The target was an HTH hxlR-type domain-containing protein.

Target sequence: MKVQSDNTRSIEVCSESNNTRTKETCKKAANAIKDTLYVLGGKWKLPILMTLAAGPQRFGELQKALESITPKVLSKELRELELNEFITRTVHPTTPVTVEYSLTTYSKSLEKVLLELRDWGMAHRRRLKESSKARRAAAGKAAEAASR

Starting minibinder: MSKRERALKLVRRYIKRFEKEGSPEAKEKVKTYKLLEKYVKFTPEDKLTKEEGRDFLLAFFADEDEDLQEFMDKFLDELSQ

Predicted structure:
């Protein structure tokens, strides 16, 4: 995908080598994003991984941290993440027996991706709050003018 | 009979059934259900609830196997009195 940020720049996700942008390189980048979303897409997988970045968690702890997820949905999401080797499920034969989920070594390859998503998401939320504030101020001015 | 004793009785019944079957699959189920027996035996009473038990079972039995659903329903019933 190509997005113009100013007159001379485009998003580097379409670049491969020699800074040459082509329709083919953008298609390859888009296909790579599709592959990523195939294994990490949806509302919950990336938030689950981010929650587990703080350390191993039990099922109920994950559900509480994610707030609105149902047990059935969480179970399904965890199974899919486990099948793709992003997390591991460990049964501790302790007294009492416990089950914990933790990130695999492979999921460390996602660390930069998760941090960039976090940072972008936080900036986006701030931008939306600023836009909403500006729209409410404009609506207030319009209402005052109309009441004349 | 307490909910712990009822739940233990249920788990032990399934263990005996799998031991009698003797197949490689049944032998693995014996190992699995013995861990579940340990969970029931040693989980503090205030944590041995339908809600905590459901969360444990969902994590413990990773698969959504329809054959497991009957057991899970019975097990959670024993925890809810």
């Amino acid at each position: 995908m190509k997005v113009q940020s100013d007159n001379t720049r485009s998003i580097e996700v379409c670049s491969e080598s020699n800074n040459t942008r082509t329709k083919e390189t953008c298609k390859k980048a888009a296909n790579a994003i599709k592959d990523t979303l195939y294994v990490l897409g949806g509302k919950w997988k990336l938030p689950i991984l981010m929650t587990l970045a703080a350390g191993p968690q039990r099922f109920g702890e994950l559900q509480k941290a994610l707030e609105s997820i149902t047990p059935k949905v969480l179970s399904k999401e965890l199974r899919e993440l486990e099948l793709n080797e992003f997390i591991t499920r460990t049964v501790h034969p302790t007294t009492p027996v416990t089950v914990e989920y933790s990130l695999t070594t492979y999921s460390k390859s996602l660390e930069k991706v998760l941090l960039e998503l976090r940072d972008w998401g936080m900036a986006h939320r701030r931008r939306l709050k600023e836009s909403s504030k500006a729209r409410r101020a404009a609506a207030g001015k319009a209402a005052e003018a109309a009441s004349r | 009979m307490s909910k712990r004793e009822r739940a233990l009785k249920l788990v032990r019944r399934y263990i005996k059934r799998f031991e009698k079957e003797g197949s490689p699959e049944a032998k693995e189920k014996v190992k699995t259900y013995k861990l579940l027996e340990k969970y029931v035996k040693f989980t503090p009473e205030d944590k041995l609830t339908k809600e905590e038990g459901r969360d444990f079972l969902l994590a413990f039995f990773a698969d959504e196997d329809e054959d497991l659903q009957e057991f899970m329903d019975k097990f959670l019933d024993e925890l809810s009195q």

All structures and binding changes here came from computational prediction, with nothing measured at the bench.

## Trial 1: F42I and E64Y

Let's begin with a pair of binder mutations, F42I and E64Y. Phe42, on helix 2, rested against the target's loop residues Thr95 and Pro96, while Glu64, in a binder loop, lay against target Arg79.

Computed binding went down sharply, and the variant could not be placed reliably on the target. Removing an aromatic ring from beside a proline may have hurt, as may removing an acid from beside an arginine, but the pair could not separate the two. The starting design remained the reference, meaning the best design so far.

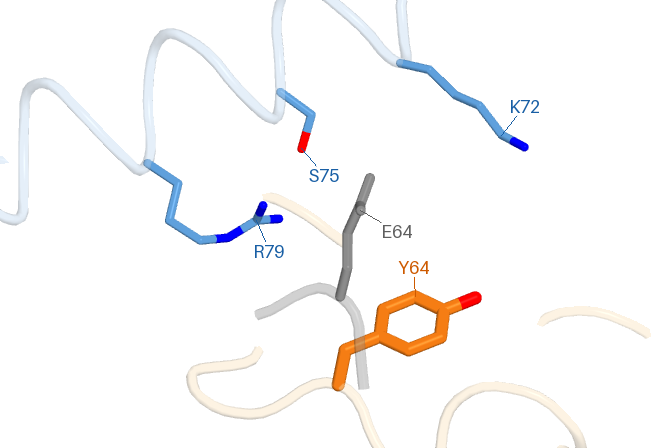
E64Y is shown near target Lys72, Ser75 and Arg79, with the variant laid onto the earlier design's pose, the old side chain gray, the new one orange and target residues blue. The close-ups each come from a single predicted structure, whose polar contacts are dashed; the text counts only contacts that most of the models share.

## Trial 2: R54D

R54D reversed a charge on binder helix 3, where Arg54 leaned on Pro71 in a target helix.

This mutation was predicted to destabilize the complex severely, leaving no dependable binding geometry. Arginine has a stretch of methylene groups that can cover a proline ring. Aspartate was probably too short for that job, although its negative charge may also have mattered.

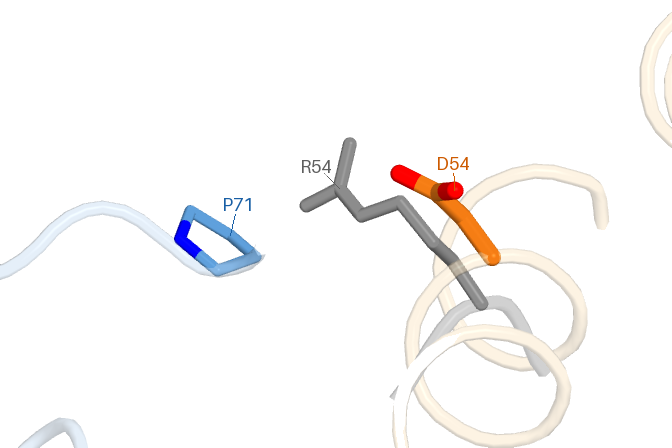
R54D is shown beside target Pro71.

## Trial 3: K38E

Now consider Lys38, on binder helix 2. It hydrogen-bonded to the backbone of target Pro93 and lay along Thr95 and Val97 in the same loop. K38E put an acid in its place.

The swap was predicted to impair binding greatly, and the binder's position became uncertain. A backbone carbonyl needs a hydrogen-bond donor, which lysine supplies and a charged glutamate cannot, so the loop likely lost an anchor.

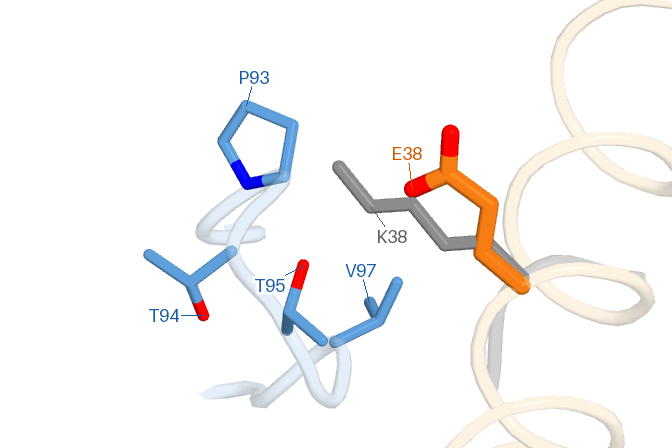
K38E, overlaid on the earlier design's pose, appears with target Pro93, Thr94, Thr95 and Val97.

## Trial 4: E64D

E64D took the binder glutamate that touched target Arg79 and shortened it by a methylene group, keeping its charge.

Computed binding went up, and this variant became the reference. Asp64 still lay against Arg79, so no new partner explained the gain. Perhaps the shorter, less flexible side chain suited the shape of this binder loop while holding a negative charge near the arginine.

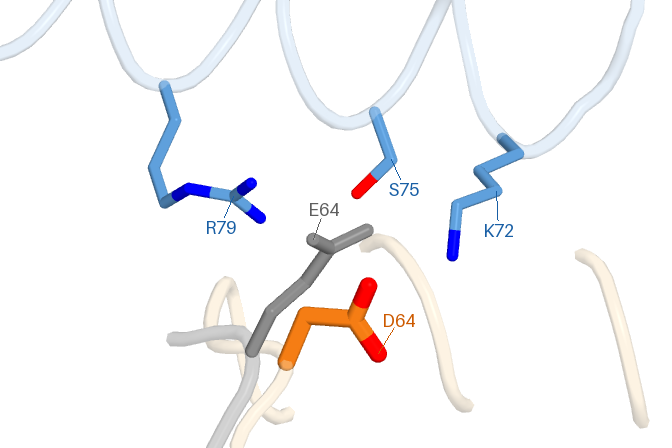
E64D is drawn with target Lys72, Ser75 and Arg79.

## Trial 5: D64Y

At the same binder position, D64Y exchanged the aspartate next to target Arg79 for a tyrosine.

The complex was predicted to be strongly destabilized, and no trustworthy arrangement emerged. Aromatic rings can stack against arginine, but here the added bulk, the lost charge or both apparently outweighed any such benefit. This also suggested that tyrosine could have contributed to the drop in trial 1.

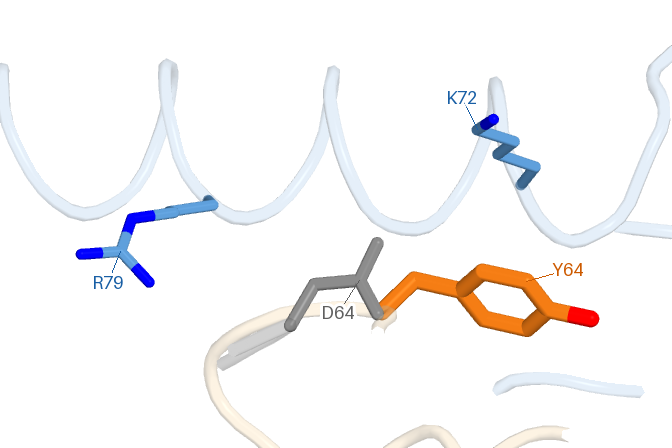
D64Y appears alongside target Lys72 and Arg79.

## Trial 6: F56L

Back on binder helix 3, Phe56 sat against target Val97 and Val99, where a loop runs into a strand. F56L kept the side chain hydrophobic but made it smaller.

Computed binding fell steeply, with no well-defined complex to inspect. The likely lesson was that greasiness alone was not enough, and that spanning these valines took the reach and broad face of a ring.

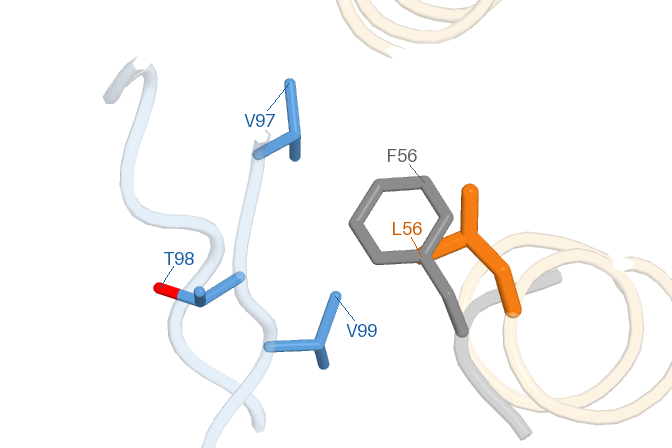
F56L is shown with target Val97, Thr98 and Val99.

## Trial 7: D64F

D64F replaced binder Asp64, the neighbor of target Arg79, with a ring lacking tyrosine's hydroxyl.

It was predicted to impair binding, though less drastically than tyrosine had. Phe64 still touched Arg79, but nearby binder Ala62 lost its contact with target Arg89. Notice that the loss showed up away from the mutation, which suggested that accommodating a bulky, uncharged ring had shifted the binder loop.

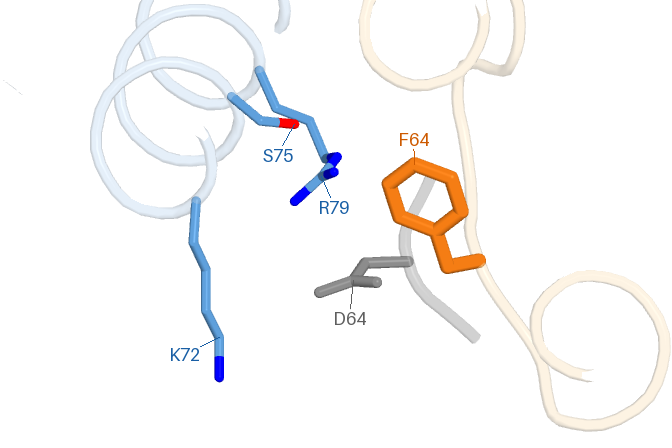
D64F is pictured near target Lys72, Ser75 and Arg79.

## Trial 8: K38I

K38I placed a branched hydrocarbon where binder Lys38 had contacted target Thr95 and Val97 and hydrogen-bonded to the Pro93 backbone.

The result was a large predicted destabilization, and the binder had no convincing placement. Isoleucine could in principle nestle against a valine, but its side chain cannot donate a hydrogen bond. Together with K38E, this pointed to a need for something lysine offered, probably its reach and its charged tip.

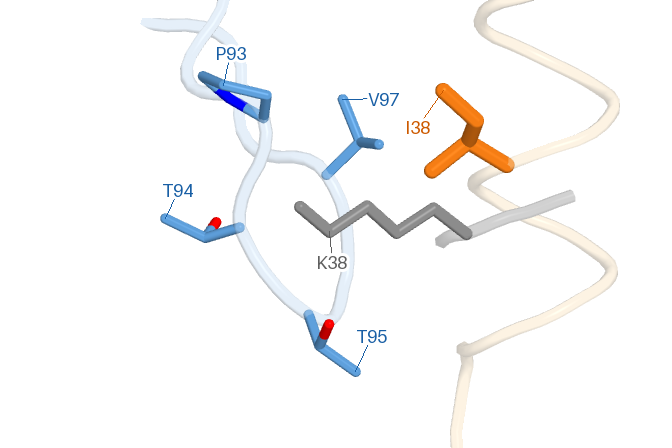
K38I is drawn against target Pro93, Thr94, Thr95 and Val97.

## Trial 9: K38R and A59S

K38R substituted another base for the lysine bonded to target Pro93, and A59S added a hydroxyl on binder helix 3. There, Ala59 was tucked against target Phe59, Val99 and Tyr101, with its backbone hydrogen-bonded to target Arg89.

Together they sent computed binding far down, and the binding mode was left unresolved. Serine may have brought an unsatisfied polar group into a hydrophobic niche, or arginine's wider tip may have fitted the target loop poorly. Neither was tried alone, so the blame could not be assigned.

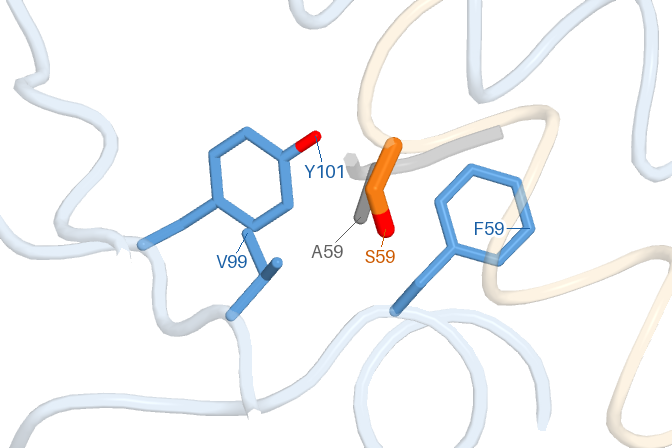
A59S is shown among target Phe59, Val99 and Tyr101.

## Trial 10: D55Y

Asp55, on binder helix 3, touched only target Phe59. D55Y turned this small acid into a large aromatic residue.

The mutation was predicted to stabilize the complex, and it joined Asp64 in the reference. Tyr55 kept the Phe59 contact, extended to target Gly60 and Pro71, and hydrogen-bonded to target Gln63. Its ring probably suited this largely nonpolar helical surface better than a carboxylate had, with glycine leaving room for a close approach and glutamine offering a polar partner.

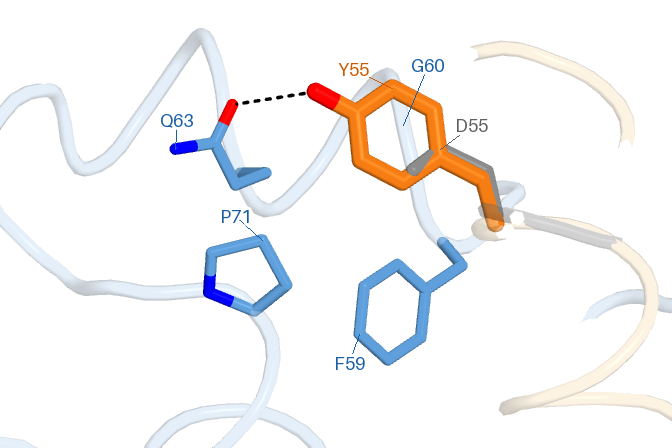
D55Y appears with target Phe59, Gly60, Gln63 and Pro71.

## Trial 11: K38E and L58A

Here K38E again replaced the lysine that held the target's Pro93 loop. Alongside it, L58A trimmed a leucine on binder helix 3 that lay against target Phe59 and Pro71.

The pair was predicted to impair binding severely, and it gave no reliable picture of the interface. Alanine may have left a hydrophobic gap. But K38E had already been very damaging alone, so this trial said little about Leu58 itself.

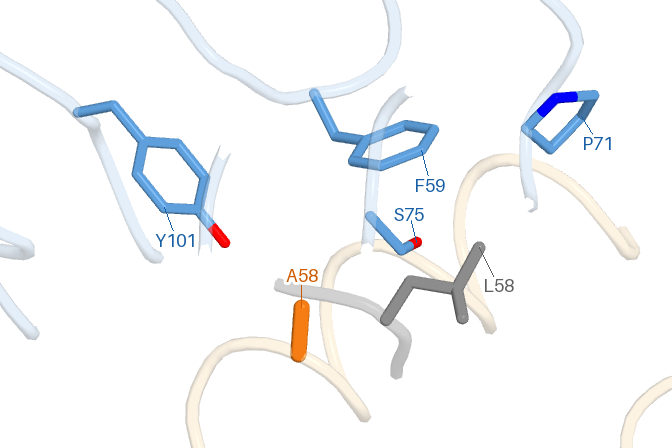
L58A is displayed with target Phe59, Pro71, Ser75 and Tyr101.

## Trial 12: Y39I and D64E

Y39I removed a ring on binder helix 2 that rested on target Val97. D64E restored glutamate in the binder loop, where Asp64 by now only grazed target Arg79.

Computed binding dropped a long way, and the model could not settle where the binder belonged. Isoleucine may have covered Val97 less well than tyrosine. However, D64E also undid an earlier gain, so either mutation could have contributed.

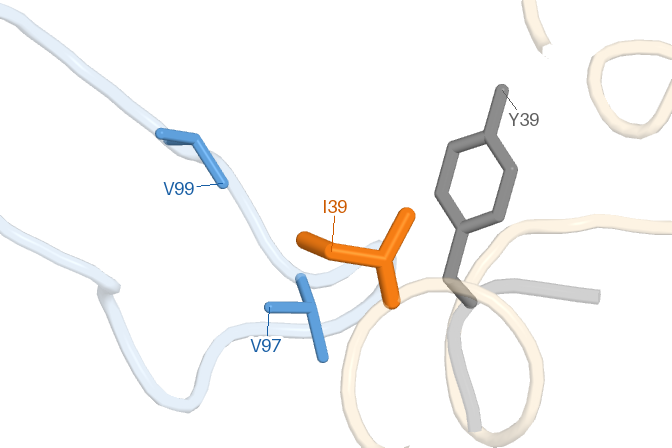
Y39I is seen next to target Val97 and Val99.

## Trial 13: K38A and F42W

Both of these mutations sat on binder helix 2. K38A cut back the lysine that reached target Pro93, Thr95 and Val97, while F42W enlarged the ring lying on target Thr95 and Pro96.

This combination was predicted to destabilize the complex greatly, with no credible docked structure. Losing the lysine's hydrogen bond was a plausible cause, given the single mutations at that position. Whether tryptophan could fit on its own remained open.

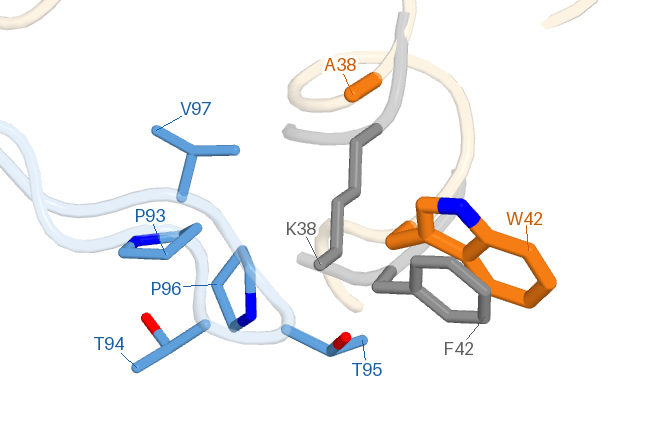
F42W and K38A are shown along target Pro93, Thr94, Thr95, Pro96 and Val97.

## Trial 14: T43D

T43D introduced a negative charge in a binder loop, at a threonine that merely brushed target Pro96.

Computed binding went down heavily, and the binder's placement became doubtful. So faint a contact did not explain so large a loss. One possibility was that threonine helped shape the turn after helix 2, thereby positioning the binder's neighboring Phe42.

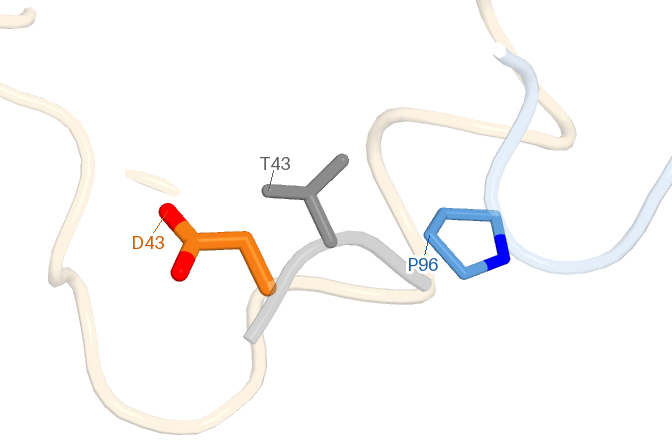
T43D, superimposed on the earlier design's pose, is drawn beside target Pro96.

## Trial 15: D63G and D64E

D63G and D64E changed adjacent aspartates in a binder loop, each of which made only glancing contact with target Arg79.

The pair was predicted to improve binding, and both mutations entered the reference alongside Tyr55. Gly63 still skimmed Arg79, while Glu64 had no persistent target partner, so the contacts left the gain unexplained. Glycine may have let the loop relax, though it was never tested alone. Recall that aspartate beat glutamate in trial 4: the preference at position 64 may have depended on its surroundings.

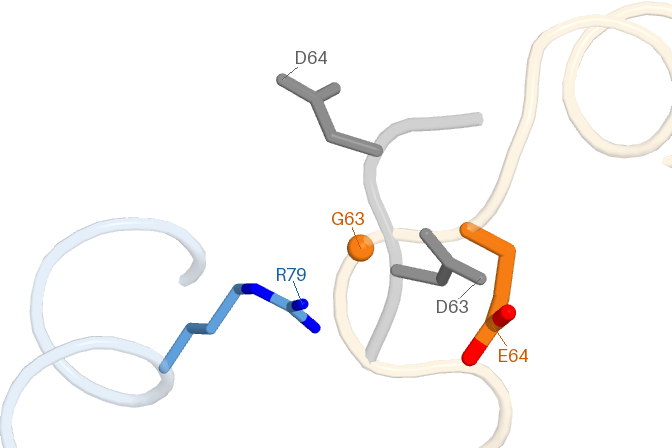
D63G and D64E appear with target Arg79.

## Trial 16: E52T

E52T altered a glutamate on binder helix 3 that had no lasting contact with the target.

Binding was predicted to be greatly impaired. Thr52 made no lasting contact either, so direct interactions offered no explanation. Threonine branches close to the backbone and is less comfortable in helices, so it may have unsettled helix 3. Losing a longer-range charge attraction was another possibility.

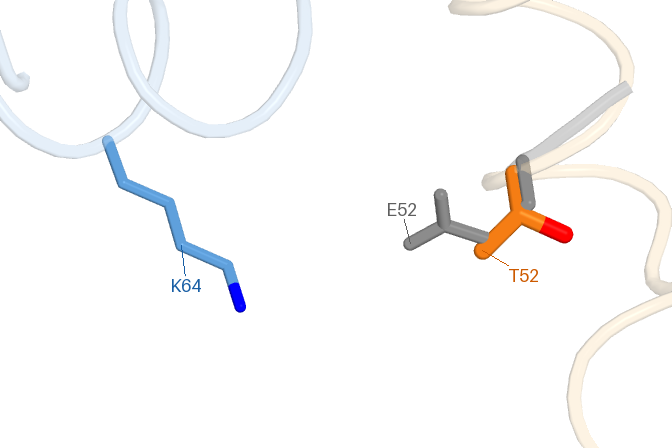
E52T is pictured with target Lys64.

## Trial 17: F42Y and F60R

F42Y added a hydroxyl to the binder ring on target Thr95 and Pro96. F60R changed Phe60 on binder helix 3, whose side chain covered the target's strand residues Val91 and Val99 and whose backbone hydrogen-bonded to target Arg89.

Computed binding plunged, and no clear bound arrangement remained. Placing a charged arginine over hydrophobic valines seemed the likelier problem, but a cost from the new hydroxyl could not be excluded.

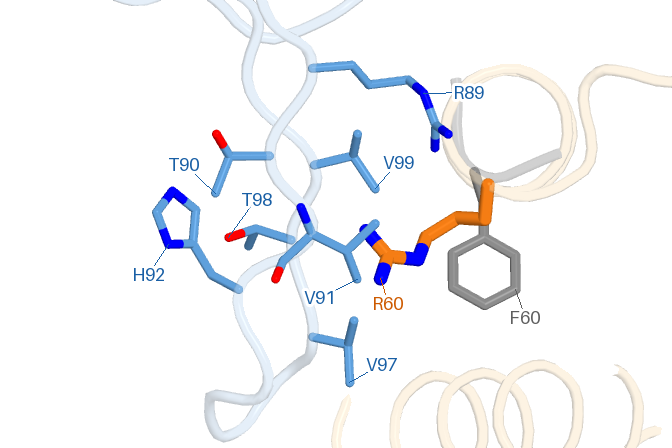
F60R, laid onto the earlier design's pose, is shown with target residues including Arg89, Val91 and Val99.

## The best design and what this target wants

The best design overall was the reference from trial 15, with computed binding far above that of the starting design. It carried D55Y and D63G, with position 64 back at its original glutamate.

Final sequence: MSKRERALKLVRRYIKRFEKEGSPEAKEKVKTYKLLEKYVKFTPEDKLTKEEGRYFLLAFFAGEDEDLQEFMDKFLDELSQ

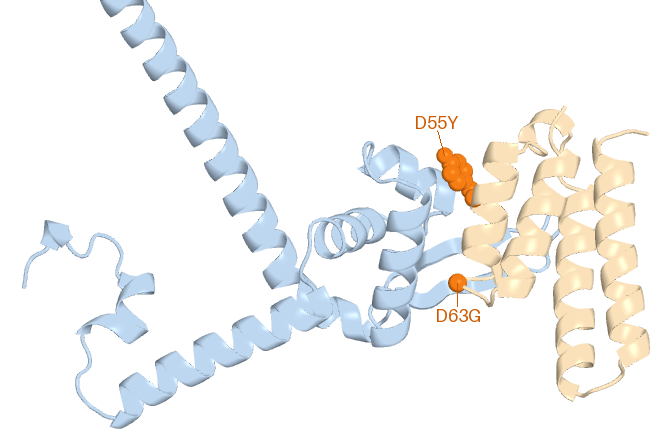
The whole final complex is shown with the target pale blue, the binder pale orange and the side chains changed by D55Y and D63G as orange spheres.

So what did the predictions favor? On binder helix 2, they favored a grip on the target loop from Pro93 to Val97. Lys38 supplied a long hydrogen-bond donor, supported by hydrophobic contacts from Leu35, Tyr39 and Phe42. The evidence was firmest for the lysine, since the aromatic residues changed only in paired mutations and Leu35 was never varied.

On binder helix 3, they favored a long Arg54 over target Pro71, a Tyr55 that combined ring packing with a hydrogen bond to target Gln63, and an aromatic Phe56 on target Val97 and Val99. The binder's Leu58, small Ala59 and Phe60 completed the nonpolar face, with the backbone at 59 and 60 engaging target Arg89, although none of these was mutated alone. In the following binder loop, the preferred combination was Gly63 with an acid at 64.

The predictions argued against an acid or a branched hydrocarbon at binder position 38, a short acid at 54, a smaller aliphatic residue at 56 and aromatic bulk at 64. They also favored keeping the binder's Thr43 and Glu52, where mutations were costly even though these residues made little or no contact with the target.